The starting design is a 93-residue minibinder that lays its second and third helices against a response regulator from Methylocystis.

Target sequence: MRSSETSLSVNESRTSVESDGGGASLVGLRILIVEDNPFIAMAVEEMLSEQGLVIGGVANTLEGALRFIKAAPYDLALLDVNIGERKIDPVAEALTLLGTPFVFTTGCGRAGLPEAFRDRPVVEKPFYFEEILQSLRDARTHSGSPRE

Starting binder sequence: DPDEVVITITLEYDGEEFTYEFALPKKSVEVPENVKEVVKELLKKVADFDSVDDVVLAAEQELKEEFPGMPEEELLKIVRAVLKLWLRIRRRQ

Folding the sequences together gives this model.
């Protein structure tokens, strides 16, 4: 390689901006789902798989989520704000450190979001699948904006 | 694997058939046709739902009532069938 592959990722260059940026595809992206209700987790997994995402992990506990993050990289994550009566903060912090975009889901409004992450995308339950997809695309844009 | 029964759900919509198959342990299902009937009735109940969580939570609740004591792993398989069939019906609308 010339290190240009690494440098290439530096930029918004043409390929990362207008030619491919329209309607940012989620196909092939590896996602972590953190949700303590197994029926909701299954539904999200099913819907995201149908859109071409790769489900890299489904965690029902905070510790499980951290284990998945440590074991492999992810392109995206979907995080329940409250998991097992625990706060999602440590997972959100870990993903932020890694530069992984994520979206929160909540059953109690934005007030449940960690203070440090109040500007992050959130989807309220009960949710419509298109809202999740839009939020995931927005989270990618916020994190990897070509202007950066 | 030899102790499983394959459940096949076939629905007709607008003259077309949709089929979904999944397997359950024989010990979890005394009468496979009962599972088929419950899935079809659930699909009628949730046909006009718009929310994914409402569909799967309604299915979970109904299935727990119809099959008390069924392990959660098996309930998940049936709810997945309801969800996948519901999604197919909606796509054709």
């Amino acid at each position: 390689m010339r290190s240009s592959e690494t440098s290439l990722s530096v930029n918004e260059s043409r390929t990362s901006v207008e030619s491919d940026g329209g309607g940012a595809s989620l196909v092939g992206l590896r996602i972590l789902i953190v949700e303590d209700n197994p029926f909701i987790a299954m539904a999200v997994e099913e819907m995201l798989s149908e859109q071409g995402l790769v489900i890299g992990g489904v965690a029902n506990t905070l510790e499980g989520a951290l284990r998945f993050i440590k074991a492999a990289p992810y392109d995206l994550a979907l995080l329940d704000v409250n998991i097992g009566e625990r706060k999602i903060d440590p997972v959100a912090e870990a993903l932020t450190l890694l530069g992984t975009p994520f979206v929160f889901t909540t059953g109690c409004g934005r007030a449940g979001l960690p203070e440090a992450f109040r500007d992050r995308p959130v989807v309220e339950k009960p949710f419509y699948f298109e809202e999740i997809l839009q939020s995931l695309r927005d989270a990618r844009t916020h994190s990897g904006s070509p202007r950066e | 694997d030899p102790d499983e029964v394959v459940i096949t759900i076939t629905l007709e919509y607008d003259g077309e058939e949709f089929t979904y198959e999944f397997a359950l342990p024989k010990k979890s299902v005394e009468v496979p046709e009962n599972v088929k009937e419950v899935v079809k009735e659930l699909l009628k109940k949730v046909a006009d739902f718009d929310s994914v969580d409402d569909v799967v939570l309604a299915a979970e609740q109904e299935l727990k009532e119809e099959f008390p004591g069924m392990p959660e792993e098996e309930l998940l398989k049936i709810v997945r069938a309801v969800l996948k069939l519901w999604l197919r019906i909606r796509r054709r609308q």

Binder residues V56, E60, E72, L75, L76 and V79 gather around F39 on a target helix, while binder R80 and K84 form salt bridges with target E46 farther along. Binder residues 50 to 54 sit by the target loop spanning P126 to Y128. All structures here are computed, so every effect on binding is a prediction rather than a measurement. Each round mutates the parent, meaning the best design so far.

## Round 1: D54N+E60Y

Can D54N+E60Y out-bind the parent? No, it is predicted to fall far short. In helix 2, D54 rests against target P126 and E60 against target F39. With both charges removed and a bulky ring added, the binder has no reliable modelled placement, so contacts cannot show which mutation is responsible.

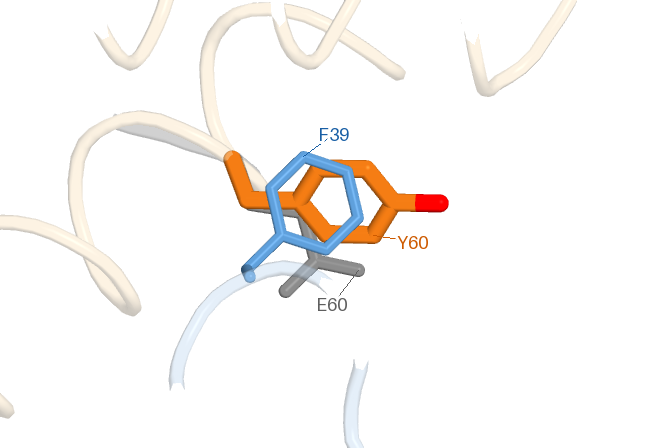
E60Y beside target F39, overlaid on the parent's pose, with the old side chain gray, the new one orange and the target's residues blue. These views use one predicted model apiece and draw its polar contacts as dashes; some don't hold up in repeat predictions, and the text doesn't count them.

## Round 2: S51A

Is S51A a gain, a loss or a wash? A predicted gain, and it becomes the parent. This loop serine touches target P126 and Y128 and hydrogen-bonds to the backbone of target F127. Alanine keeps the packing without that bond, suggesting the hydroxyl is dispensable, though the contacts leave the improvement unexplained.

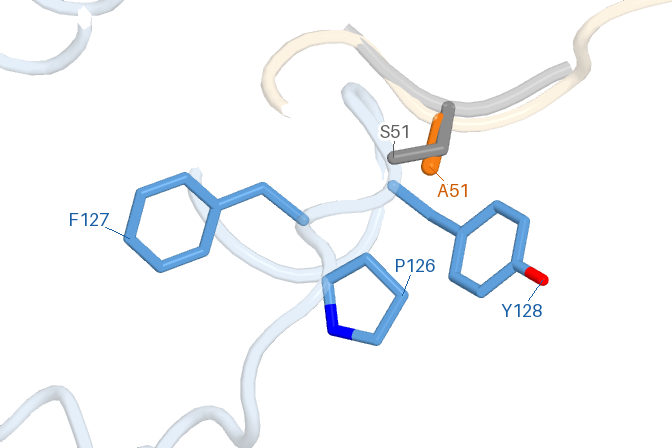
S51A with target P126, F127 and Y128.

## Round 3: L75V

Is L75V expected to enhance or reduce affinity? Neither, so the parent stays. The shorter valine in helix 3 still reaches target F39. As the binder shifts, its V52 gains target A43 and its D53 loses target I40, perhaps an even trade.

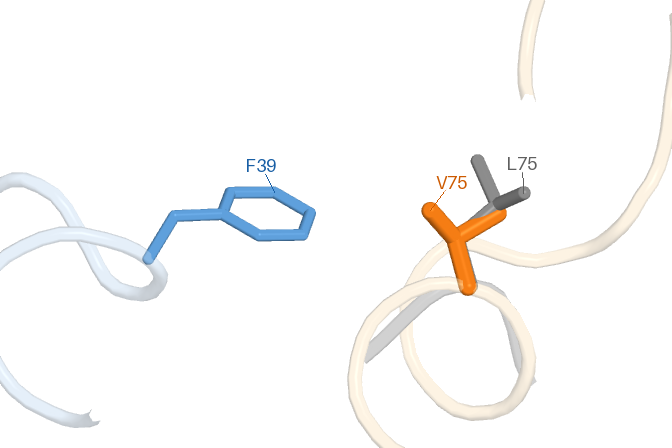
L75V against target F39, with the parent overlaid on the new pose.

## Round 4: D50G+K84R

True or false: D50G+K84R would favor binding. False; predicted binding is about the same, and neither mutation is kept. The binder repositions, and glycine gives up most of the loop aspartate's contact with target Y128. In helix 3, K84 bridges target E46 and E50, whereas arginine bridges only E46, which may be enough.

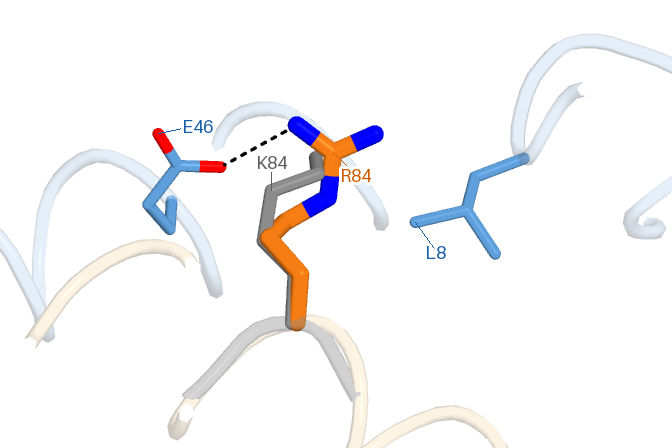
K84R with target L8 and E46.

## Round 5: K84M+R91A

What's the verdict on K84M+R91A? Unfavorable, with much weaker predicted binding. Methionine touches target E50 but cannot form lysine's salt bridges, and alanine drops R91's faint contact with target E50 and Q51. Binder L83 also loses target E46. Removing positive charge opposite this acidic patch is the likely cost.

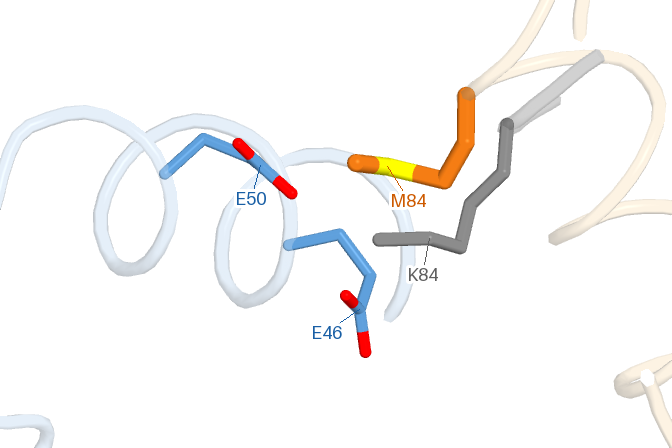
K84M with target E46 and E50.

## Round 6: V79A

Is V79A expected to increase affinity? No, little change is expected, and the parent stands. Valine in helix 3 touches target F39 and M42, while alanine keeps only F39. The contact with M42 from this position therefore seems expendable.

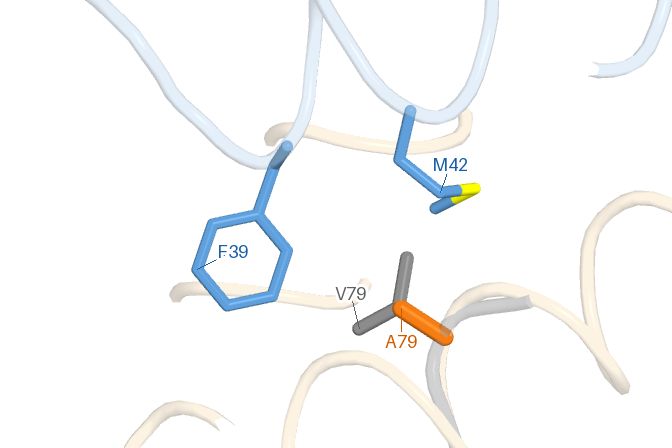
V79A with target F39 and M42.

## Round 7: L75W

Can the L75W variant bind more tightly than the parent? No, its modelled binding is far weaker. Tryptophan still meets target F39, but contacts change elsewhere: binder L57 loses target I40 and binder L83 loses target E46, while binder V52 and L87 gain partners. Since valine is tolerated here, the large ring is probably too bulky.

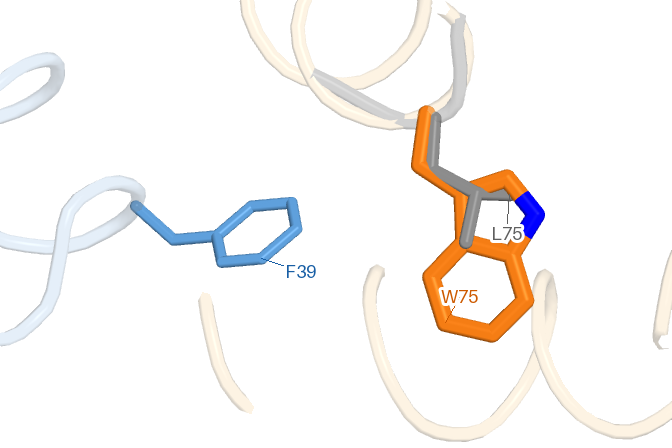
L75W against target F39.

## Round 8: E60V+R80K

A quick check on E60V+R80K: gain, loss or wash? A large predicted loss. Valine still lies against target F39, and lysine in helix 3 keeps arginine's contact with target M42 and its salt bridge to target E46. The binder moves, but these contacts neither explain the drop nor single out a mutation.

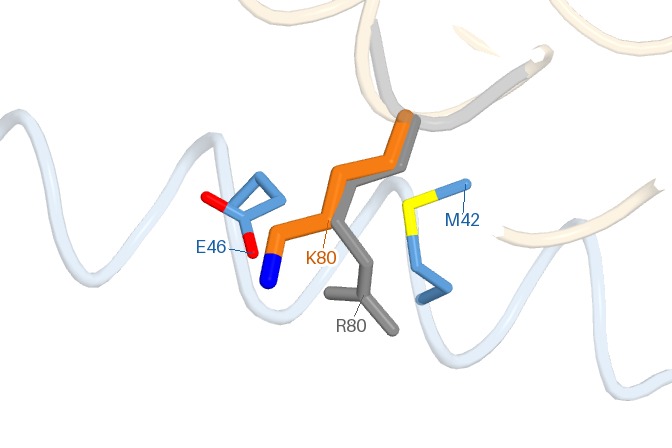
R80K with target M42 and E46.

## Round 9: D54S+L76I

Should D54S+L76I enhance affinity or reduce it? It is expected to do neither, and is set aside. Binder position 54 only grazes target P126 with either side chain. In helix 3, isoleucine keeps leucine's contacts with target P38 and F39 and adds M42 as the pose adjusts. A similar hydrophobic side chain apparently serves equally well.

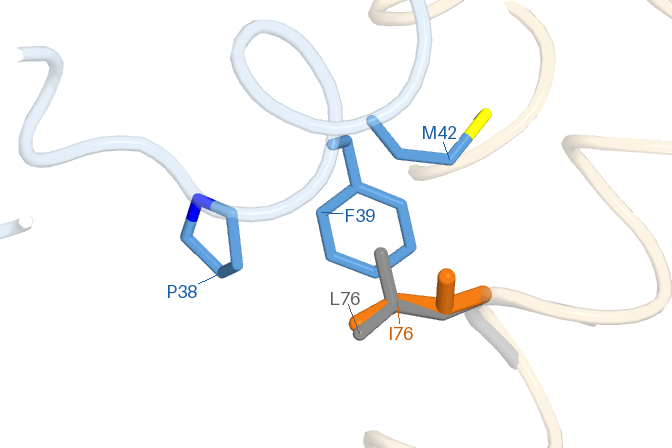
L76I with target P38, F39 and M42.

## Round 10: D53W+R80K

True or false: relative to the parent, D53W+R80K would favor binding. False; it is predicted to disfavor binding strongly. D53 in helix 2 hydrogen-bonds to the backbone of target F127. Tryptophan adds contact with target K125 but loses that bond, and binder V52 and L83 lose target M47 and E46, respectively. The missing bond may matter, but R80K, despite keeping its contacts, also appears in round 8's loss.

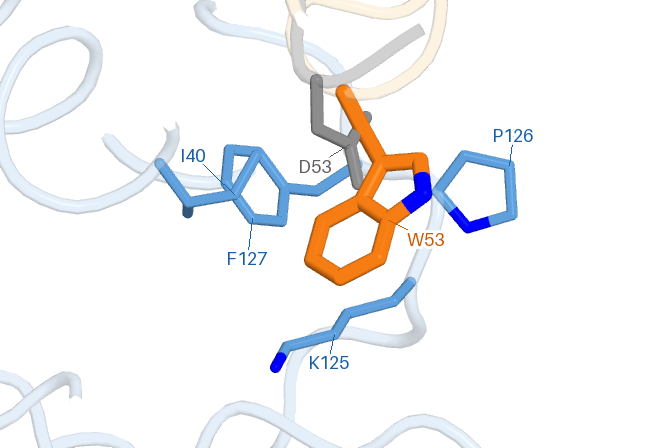
D53W with target I40, K125, P126 and F127.

## Round 11: F49M+K84R

How does F49M+K84R fare? It is neutral in predicted binding, so the parent remains. Neither side chain at binder loop position 49 makes lasting contact with the target. Although the pose changes, arginine again preserves the bridge to target E46, supporting the idea that the bridge to target E50 is optional.

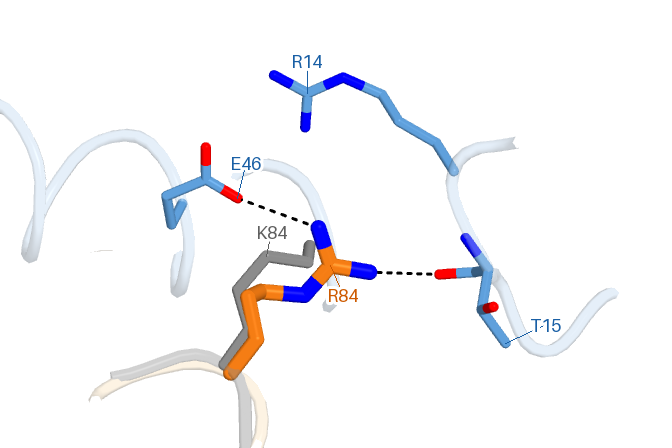
K84R with target R14, T15 and E46.

## Round 12: K84F

Is K84F expected to raise affinity? No, a large decrease is expected. Phenylalanine loses the bridges to target E46 and E50 and finds no stable contact in return. The binder shifts, and its L83 also leaves target E46. This single mutation suggests that the acidic patch needs a positive partner at binder position 84.

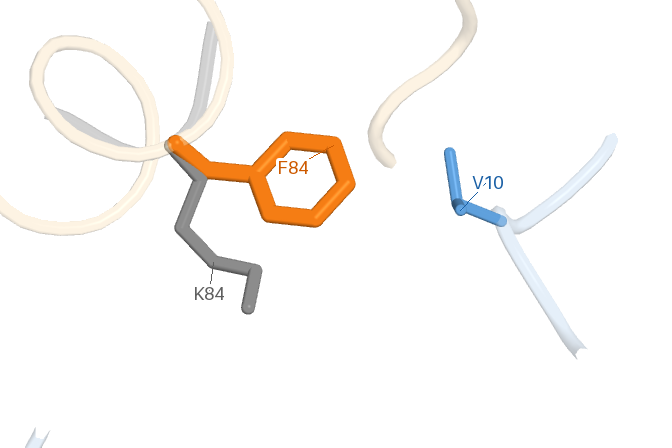
K84F with target V10.

## Round 13: E60V+K84E

Can E60V+K84E out-bind the parent? No, it falls far short in the prediction, with no dependable bound arrangement. Valine shortens the side chain beside target F39, while glutamate puts a negative charge where lysine paired with target E46 and E50. Repulsion is plausible, though E60V may contribute.

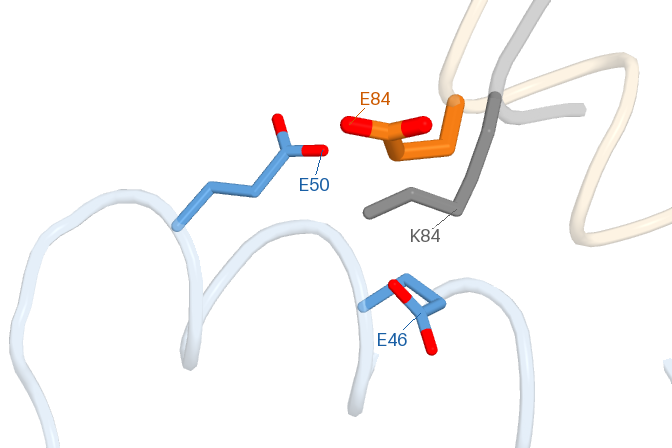
K84E overlaid on the parent's pose, with target E46 and E50.

## Round 14: L76E+L83M

Gain, loss or wash for L76E+L83M? A large computed loss. Glutamate trades target P38 for M42 while staying on F39, and methionine, also in helix 3, keeps target A43 but loses E46. The binder resettles, its R80 gaining a bridge to target E45 and its L57 losing target I40. Placing a charge against a nonpolar surface may be costly, but the mutations are not separated.

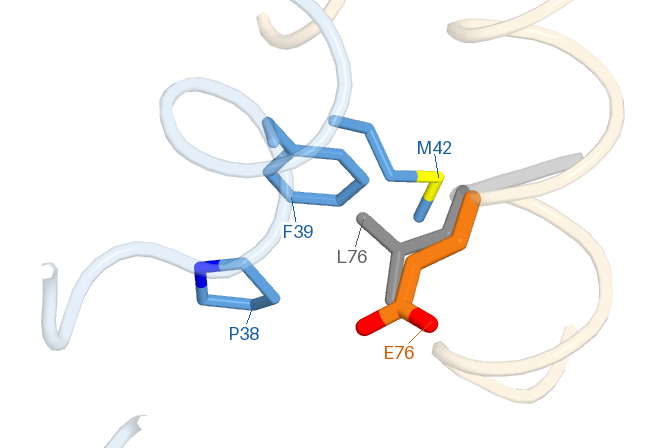
L76E with target P38, F39 and M42.

## Round 15: L76R

Is L76R expected to be affinity-enhancing or affinity-reducing? It is expected to be strongly reducing. Arginine touches target P38 and F39 just as leucine does, so contacts alone give no reason. Together with rounds 9 and 14, this suggests that the patch prefers a hydrophobic partner to a charge of either sign.

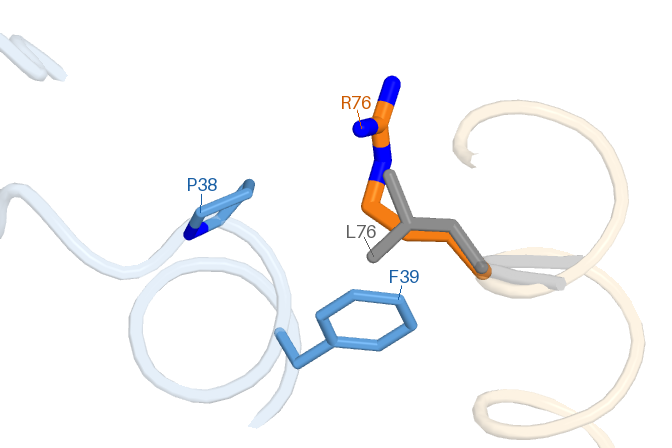
L76R with target P38 and F39.

## Round 16: R80Q+R91I

True or false: R80Q+R91I would strengthen binding. False; predicted binding is much weaker, and the binder cannot be placed with confidence. In the parent, R80 lies on target M42 and bridges target E46, while R91 only brushes target E50 and Q51. Both replacements are uncharged, so helix 3 may lose attraction to this acidic surface.

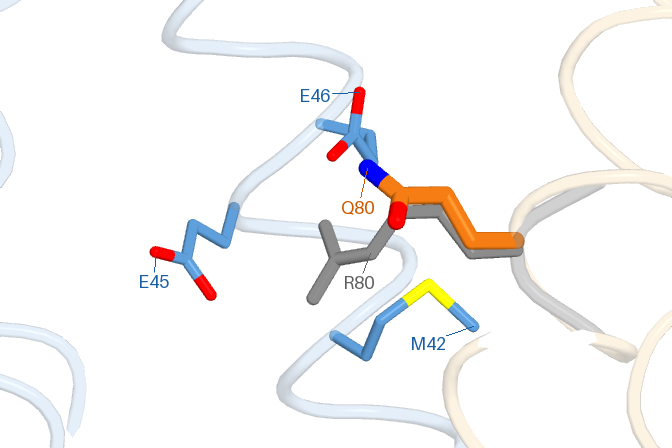
R80Q overlaid on the parent's pose, with target M42, E45 and E46.

## Round 17: V56A+V79A

What's the verdict on V56A+V79A? Favorable: predicted binding improves, and this becomes the parent. In helix 2, A56 keeps target F39 and I40 but releases A43, while A79 keeps target F39 but releases M42. The binder shifts, and its L83 loses target E46. In return, binder V52 reaches target A43, binder E60 hydrogen-bonds to target N37, and binder R80 bridges target E45.

Smaller side chains may let the helices settle into these new contacts. V79A alone is neutral, so the gain seems to need V56A, either by itself or through the pairing.

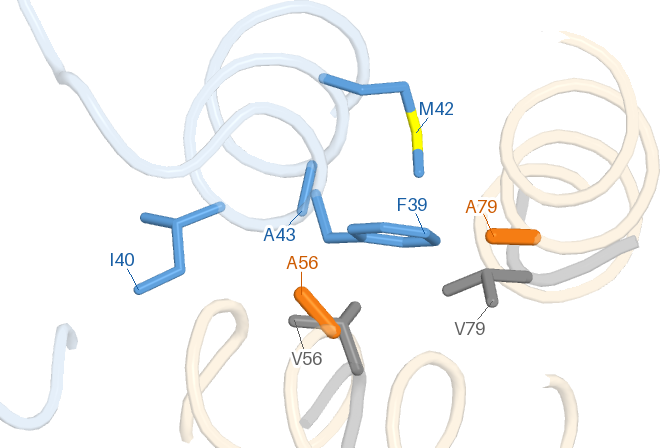
V56A+V79A with target F39, I40, M42 and A43.

## Round 18: L76V+K84R

Is L76V+K84R expected to increase affinity over the new parent? No, no real change is expected, and it is not kept. Valine holds target P38 and F39 and adds M42, arginine maintains the bridge to target E46, and binder E72 gains target P38. Both mutations preserve their position's chemistry, which probably explains the tie.

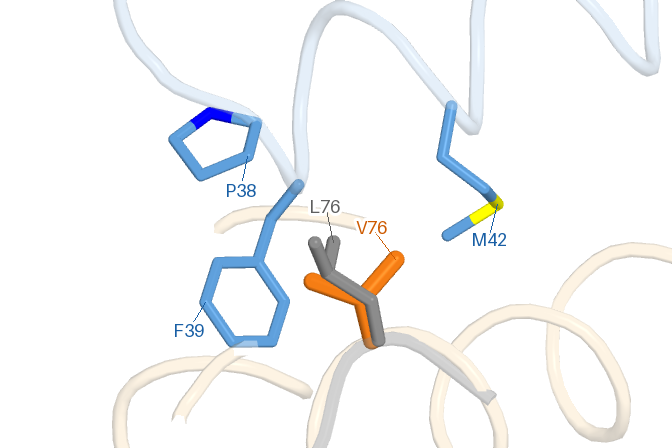
L76V with target P38, F39 and M42.

## What this target wants

The best design overall is S51A+V56A+V79A, from round 17. Its interface is modelled with confidence, and it is predicted to bind far better than the starting design.

Final binder sequence: DPDEVVITITLEYDGEEFTYEFALPKKSVEVPENVKEVVKELLKKVADFDAVDDVALAAEQELKEEFPGMPEEELLKIARAVLKLWLRIRRRQ

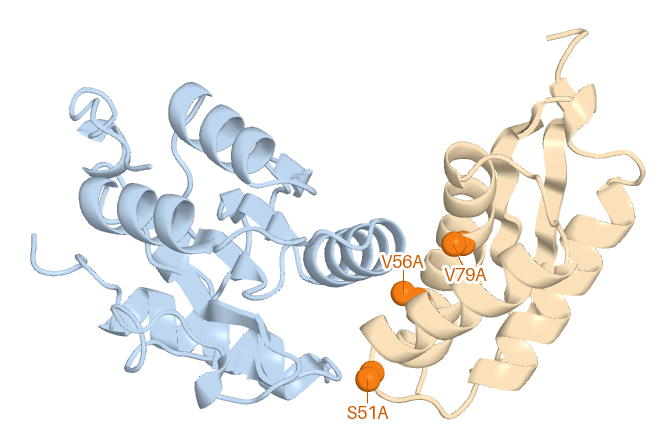
The final complex, with the target pale blue, the binder pale orange and the side chains of S51A+V56A+V79A as orange spheres.

Around target F39, the predictions favor compact nonpolar side chains: alanines together at binder positions 56 and 79, leucine or valine at 75, and leucine, isoleucine or valine at 76. They disfavor tryptophan at 75 and charge at 76.

Opposite target E45, E46 and E50, they favor positive charge on helix 3. The evidence is clearest at binder position 84, where lysine or arginine reaches target E46 and every uncharged or acidic variant fares poorly. Binder R80 and R91 are worth retaining, although each is changed only alongside another mutation.

At the target's P126 to Y128 loop, they favor alanine at binder position 51. Keeping binder D53 for its hydrogen bond to target F127, and binder E60 for its bond to target N37, also looks prudent, again on evidence from paired mutations. Binder positions 49, 50 and 54 appear more forgiving.